Q: What is the starting design, and how does it sit on its target?

A: It is a 64-residue minibinder against a YopX protein domain-containing protein. All structures and binding effects here are computed rather than measured.

Target: MNREILFRAKHIHTIPDNEHLNGTWAHGYLSDKDYIYDKSLEGEFLVDENTICQYTGLHDKNGKRIWENDILMCHDNPKDLVKAVFGEFNVIEVESEEVIDSVIGWHYEVIPTDELSKCEPFCYSMPLTDTYIKLNEMEVVGNVFDNPKLLEEENVHGTD

Starting binder: MKKFYVRYGNLIMSEEKFEEIVEKQLKILEKLKEEGNEDDFELLFNRFKSFLKFSKFRGVEEEQ

Predicted structure:
């Protein structure tokens, strides 16, 4: 199956004609490190480099596209959150915590919203695949740029 | 003699470590149930079910 290499990033314009787009997402083809050609808008637009997210090629349980840095809810539970990440992640021997190999690819990282998220083995990153998405009933609920508060740990005893 | 290891995603562990994790999670689940903490029980129970479903036992024959 061919997958398009797609990106999204936030508009960042200083000219009056395009300022109404600022804070919204451009989706499409990345060029010159800081422009996205967005076919739906029929143009190439300046974007914030720090918000560039690649399309994973995957869909959540509702058929919504999953992008890099999306926040996914598992099992319909707002405490059960993970983040979609591209990069190197390790094959680990659990008893020793020894790294015995590494792979480059899409994976998810657990967002430690509570103490149960820190318990072994739930604190470890896992491959992000159709199988893991389906079994965990993953649903896009936000992203790190629009929804930074979803990354915050529930602090029931943090002031003790 | 034959041995088994358990693979969970990118994690590799002995059968003994797997059983240790299972026992630890079951004790936490029992405690949450006794305390009437239904929300945390459901959270951990769903994660525990996924852990069991994704775990694969593999034979290791070269160690005989």
């Amino acid at each position: 199956m061919n997958r398009e290499i797609l990106f999204r990033a936030k508009h960042i314009h200083t000219i009056p004609d395009n300022e109404h787009l600022n804070g919204t997402w451009a989706h499409g083809y990345l060029s010159d490190k800081d422009y996205i050609y967005d076919k739906s808008l029929e143009g190439e637009f300046l974007v914030d480099e720090n918000t560039i997210c690649q399309y994973t090629g995957l869909h959540d349980k509702n058929g919504k596209r999953i992008w890099e840095n999306d926040i996914l809810m598992c099992h319909d539970n707002p405490k059960d959150l993970v983040k979609a990440v591209f990069g190197e992640f390790n094959v680990i021997e659990v008893e020793s915590e020894e790294v015995i190999d590494s792979v480059i690819g899409w994976h998810y990282e657990v967002i430690p919203t509570d103490e149960l998220s820190k318990c072994e083995p739930f604190c470890y990153s896992m491959p992000l695949t159709d199988t893991y998405i389906k079994l965990n009933e993953m649903e896009v609920v936000g992203n790190v740029f629009d929804n930074p508060k979803l990354l915050e740990e529930e602090n029931v005893h943090g002031t003790d | 003699m034959k041995k088994f290891y358990v693979r969970y995603g990118n994690l590799i562990m002995s059968e003994e470590k797997f059983e240790e994790i299972v026992e630890k999670q079951l004790k936490i689940l029992e405690k949450l149930k006794e305390e009437g903490n239904e929300d945390d029980f459901e959270l951990l129970f769903n994660r525990f079910k996924s852990f069991l479903k994704f775990s694969k036992f593999r034979g290791v024959e070269e160690e005989q």

The binder's second strand pairs with the target backbone at Ile92 and Val94. Its first helix reaches target Glu120 and Phe122, while its second runs past target His75, Asp80, Leu116 and Leu135. Throughout, residues numbered above 64 belong to the target.

Q: What does I12A+R47Y do?

A: Predicted binding is much weaker, so the start remains the incumbent. No reliable pose emerges. Binder Ile12 paired with the target strand and touched Val91, while Arg47 formed salt bridges with target Asp80 and Asp114. Tyrosine has no positive charge to offer those acids, a plausible cost.

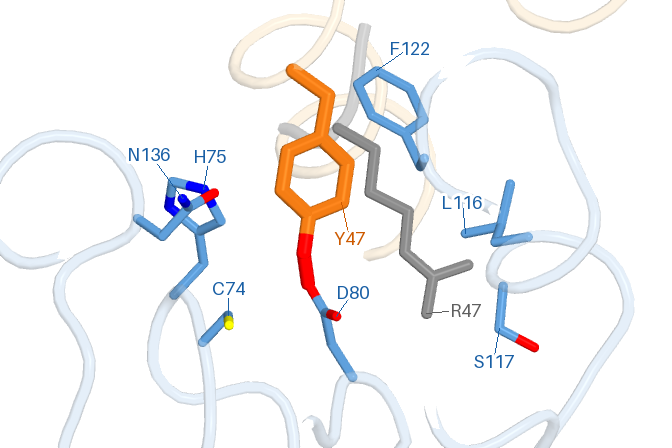
R47Y near target Asp80, Leu116 and Phe122, with the old side chain gray, the new one orange and target residues blue. Each close-up shows one of several predicted models, with close polar atoms joined by dashes; the discussion ignores those that don't recur across predictions.

Q: How about Q25L+R58F?

A: The modelled interaction gets stronger, and this candidate becomes the incumbent. In the first helix, Leu25 gives up glutamine's hydrogen bond to the target Glu120 backbone but stays against Phe122, whose ring may prefer a nonpolar neighbour. Position 58 makes no lasting contact before or after. Neither substitution can be credited alone.

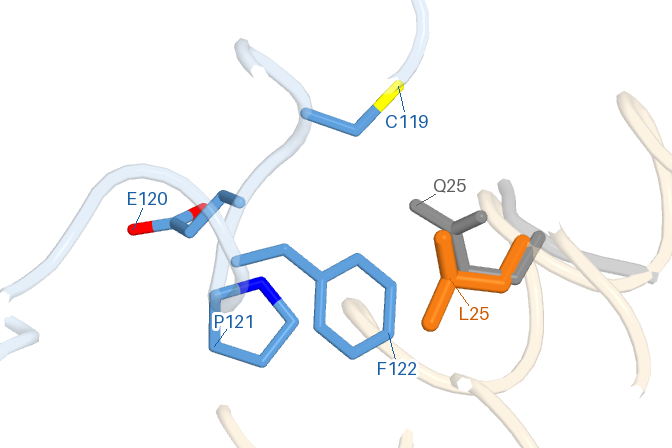
Q25L beside target Glu120, Pro121 and Phe122.

Q: And L25R+S50W?

A: Predicted binding is far weaker, with no dependable pose, and both are dropped. Arginine brings charge to where Leu25 met target Phe122. In the second helix, bulky tryptophan replaces a serine that hydrogen-bonded to target His75 and Asn136, and may not fit.

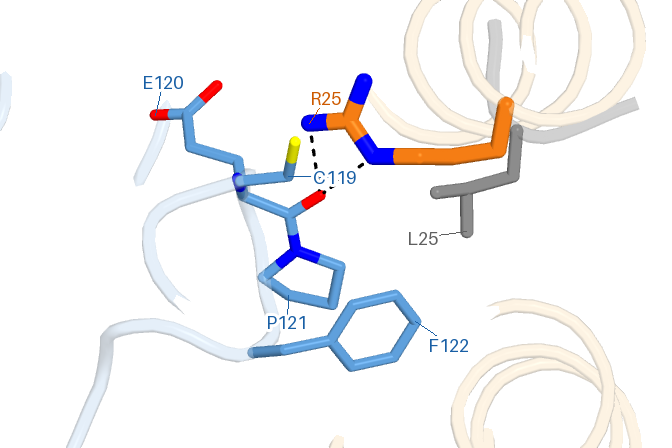
L25R with target Glu120, Pro121 and Phe122.

Q: What happens with R7G+F54A?

A: Predicted binding is stronger, giving a new incumbent. Loop position 7 has no stable contact either way. Phe54, in the second helix, touched target Thr131, Tyr132 and Leu135, and alanine retains only Tyr132. Binder Asn10 and Ser50 gain hydrogen bonds to the backbone of target Ser125 and Leu135, respectively. Less bulk or a more flexible loop may let the binder settle.

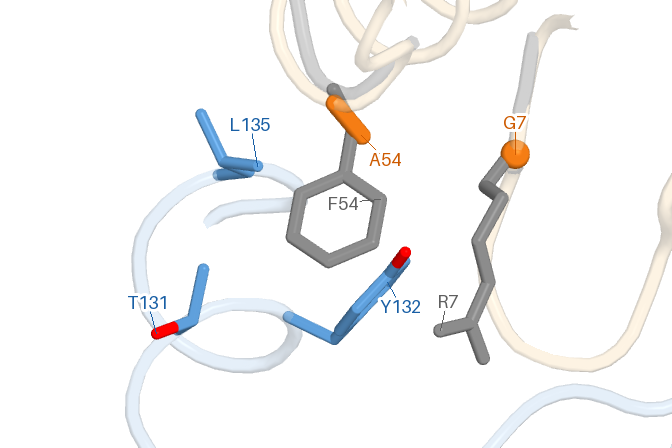
R7G+F54A, shown with target Thr131, Tyr132 and Leu135.

Q: What about N10T+F51R?

A: The modelled interaction gets much weaker, so the incumbent stays. On the second strand, Thr10 keeps asparagine's hydrogen bonds but trades target Val91 for packing with Asn90 and Pro127. Phe51 lay against target Pro121 and Phe122, and arginine hydrogen-bonds to their backbone, perhaps a poor exchange in a nonpolar patch. Binder Lys17 also loses its salt bridge to Glu120.

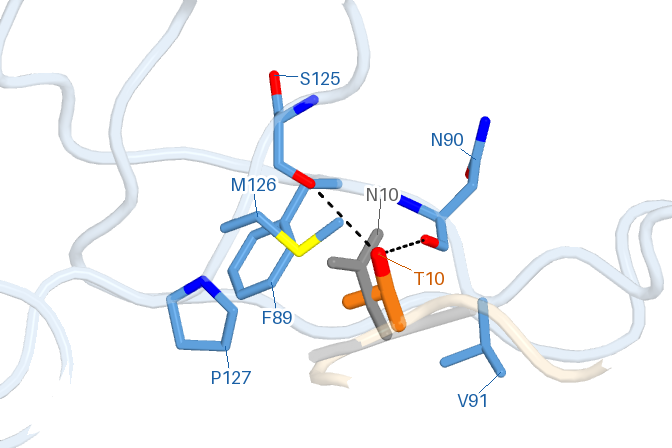
N10T among target Phe89, Asn90, Val91 and Pro127.

Q: How does F4Y+N10I fare?

A: Predicted binding is weaker, and neither is kept. Position 4, on the first strand, stays clear of the target. Ile10 preserves strand pairing and reaches target Pro127, but loses Val91 and the hydrogen bonds to Asn90 and Ser125. Binder Tyr8 moves from target Pro121 and Met126 to Pro127 and Thr129.

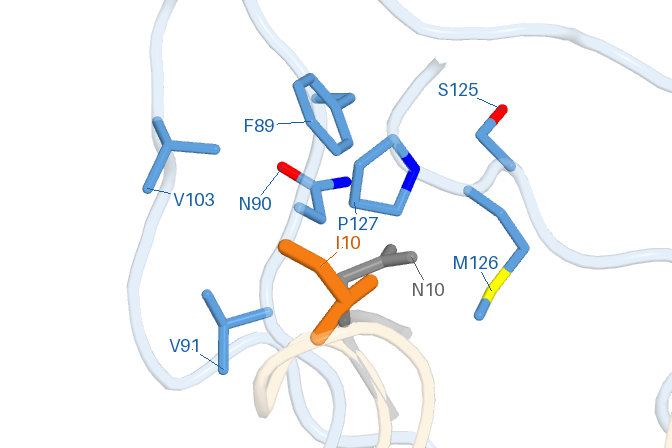
N10I near target Phe89, Val91 and Pro127.

Q: And N10I+L25V?

A: Again the modelled interaction gets weaker, leaving the incumbent unchanged. Val25 still meets target Phe122, and Ile10 and the loop behave as before. The shared substitution is the likelier cause, perhaps because isoleucine's packing does not repay the lost hydrogen bonds.

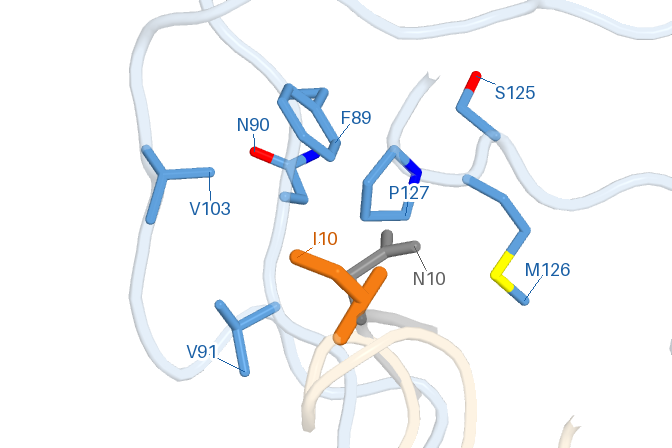
N10I with target Asn90, Ser125 and Met126.

Q: What comes of R47I+A54F?

A: Much weaker predicted binding, and the pair is discarded. The model cannot place this candidate with confidence. Isoleucine cannot reproduce Arg47's salt bridge to target Asp80. Phe54 was compatible with a bound pose earlier, which casts more suspicion on position 47.

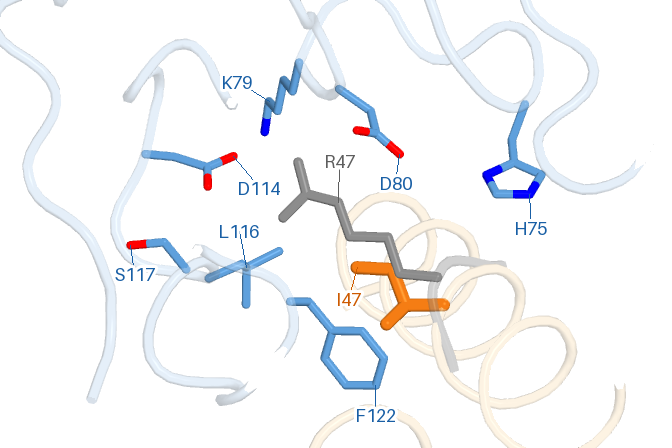
R47I near target Asp80, Asp114 and Phe122.

Q: What does S50D+K53M change?

A: Predicted binding is about the same, so the incumbent holds. Asp50 keeps the hydrogen bond to target His75 and touches Leu135 instead of bonding to its backbone. Met53 rests on Leu135 as lysine did, suggesting that this contact needs a long side chain more than a charge.

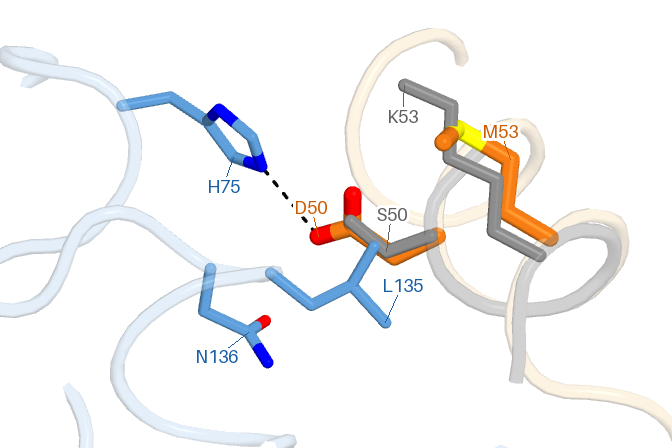
S50D+K53M beside target His75, Leu135 and Asn136.

Q: How about V6F+N10V?

A: The modelled interaction gets stronger, and both pass into the incumbent. Val10 gives up hydrogen bonds to target Asn90 and Ser125, but keeps Phe89 and Val91 and adds Met126 and Pro127. It may fit this nonpolar patch better than the larger isoleucine or polar threonine. Phe6 grazes Met126 and Tyr132, where valine had no regular contact, and could also contribute. The loop shifts as it did with Ile10, so that shift alone cannot explain the gain.

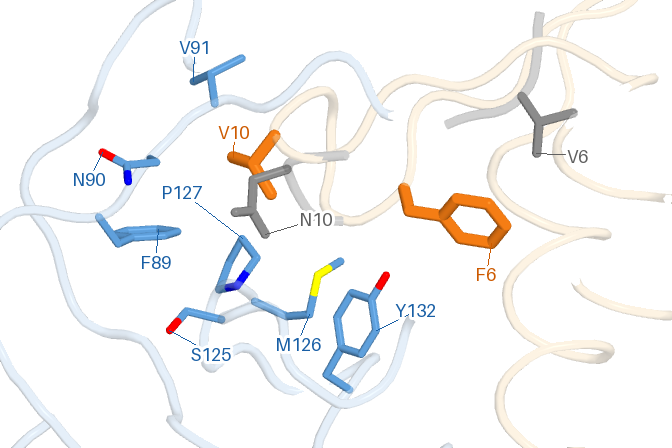
V6F+N10V with target Phe89, Val91, Met126 and Tyr132.

Q: And F6Y+L43M?

A: Predicted binding is far weaker, and the incumbent stands. Tyr6 sits against target Met126. In the second helix, Met43 keeps leucine's contacts with target Lys79, Asp80 and Leu116 and adds Asn77. Binder Leu11 loses Ile92, but these modest changes do not account for so large a drop.

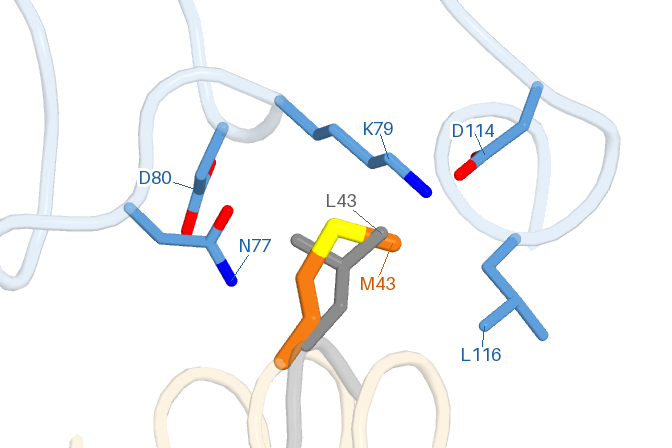
L43M near target Asn77, Lys79, Asp80 and Leu116.

Q: What happens with L11Q+M13D?

A: The modelled interaction gets much weaker, no credible pose remains, and both are set aside. Binder Leu11 nestled among target Ile92, Val94, Tyr124 and Met126, with Met13 also covering Val94. Polar replacements probably spoil that hydrophobic cluster, and aspartate may repel nearby Glu95.

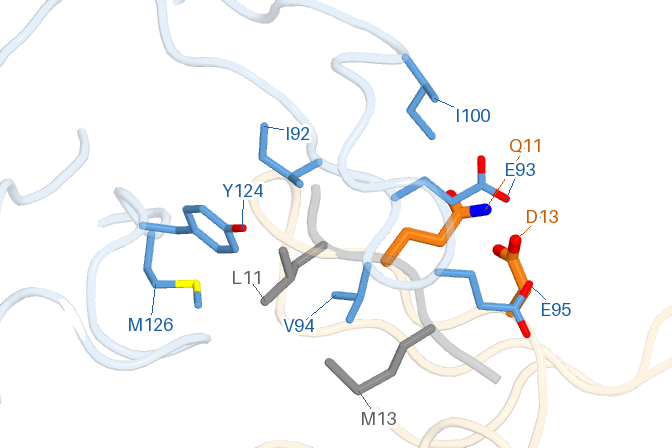
L11Q+M13D by target Ile92, Val94, Tyr124 and Met126.

Q: What about I12A+L43R?

A: Predicted binding is weaker, so neither carries forward. Ala12 retains the backbone pairing, hinting that R47Y was what cost the earlier I12A candidate its pose. Arg43 loses target Asp80 but gains a salt bridge to Asp114 and hydrogen bonds to Lys79 and Thr113. These may not offset losses elsewhere, including binder Ser14's hydrogen bond to Glu95 and Val10's contact with Met126.

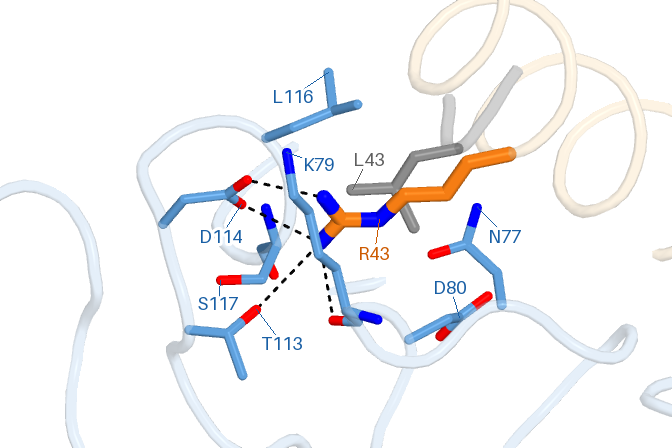
L43R with target Lys79, Thr113 and Asp114.

Q: How does R47D+K53R fare?

A: Predicted binding is much weaker, without a trustworthy pose, and the incumbent remains. Aspartate puts a negative charge where Arg47 bridged target Asp80 and Asp114, so repulsion is likely. Exchanging lysine for arginine beside target Leu135 is chemically much milder.

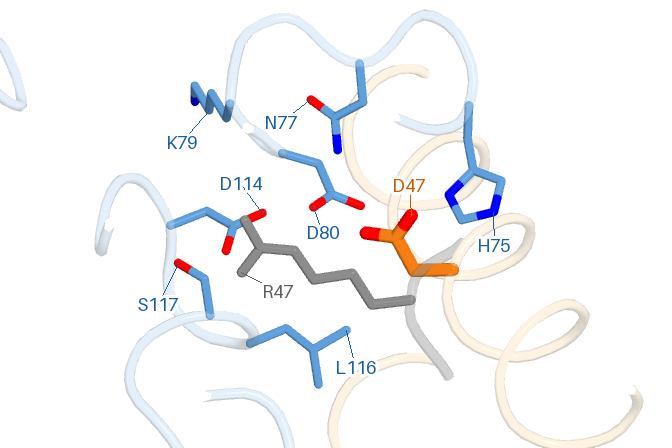
R47D near target Lys79, Asp80 and Asp114.

Q: And F6M+I21Q?

A: The modelled interaction gets far weaker, so both are dropped. Met6 brushes target Met126 and Tyr132 as phenylalanine did. In the first helix, Ile21 lay against target Glu120, whereas glutamine only skims it, Val94 and Pro121. Binder Leu44 also loses Leu116. Looser packing may be responsible.

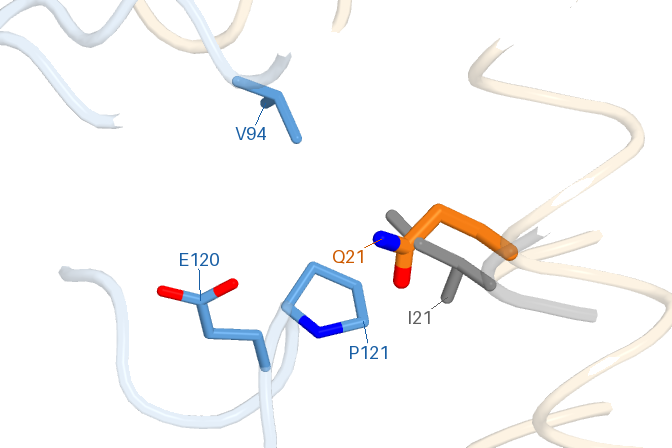
I21Q beside target Val94, Glu120 and Pro121.

Q: What does N46L+A54V do?

A: Predicted binding is much weaker, and the incumbent is retained. Leu46 touches target His75 as asparagine did. Val54 presses on Tyr132 and Leu135, which alanine only grazed, while binder Val10 loses Met126. Branched valine suits helices less well than alanine, but the contacts leave the size of the loss unexplained.

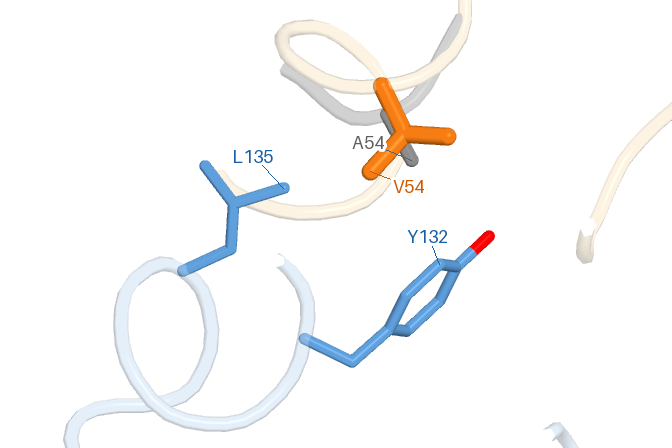
A54V against target Tyr132 and Leu135.

Q: Which design is best overall?

A: The incumbent carrying V6F+R7G+N10V+Q25L+F54A+R58F. Its predicted binding is much stronger than the start's, and its interface is modelled with confidence. Binder Phe58 now rests against target Tyr132.

Final binder: MKKFYFGYGVLIMSEEKFEEIVEKLLKILEKLKEEGNEDDFELLFNRFKSFLKASKFFGVEEEQ

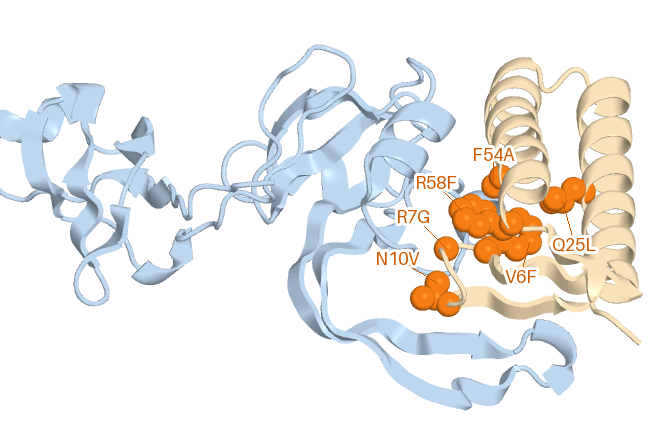
The final complex, with the target pale blue, the binder pale orange and side chains that differ from the start as orange spheres.

Q: What does this target want from a binder?

A: The predictions favor a strand that pairs with target Ile92 and Val94, with compact valine at binder position 10 and hydrophobic side chains at 11 and 13. They favor nonpolar residues at 21, 25, 44 and 51 around target Leu116 through Phe122, and arginine at 47 facing Asp80 and Asp114. Binder Ser50 or Asp50 can hydrogen-bond to His75, and position 53 accepts lysine or methionine. The best design also has Phe6, Gly7, Leu43 and a small Ala54.

The predictions argue against removing the positive charge at 47, placing polar or charged groups on the hydrophobic patches, and adding bulk at 50 or 54. Extra contacts alone do not ensure stronger predicted binding. Every substitution comes in a pair, so these preferences for individual positions remain inferences.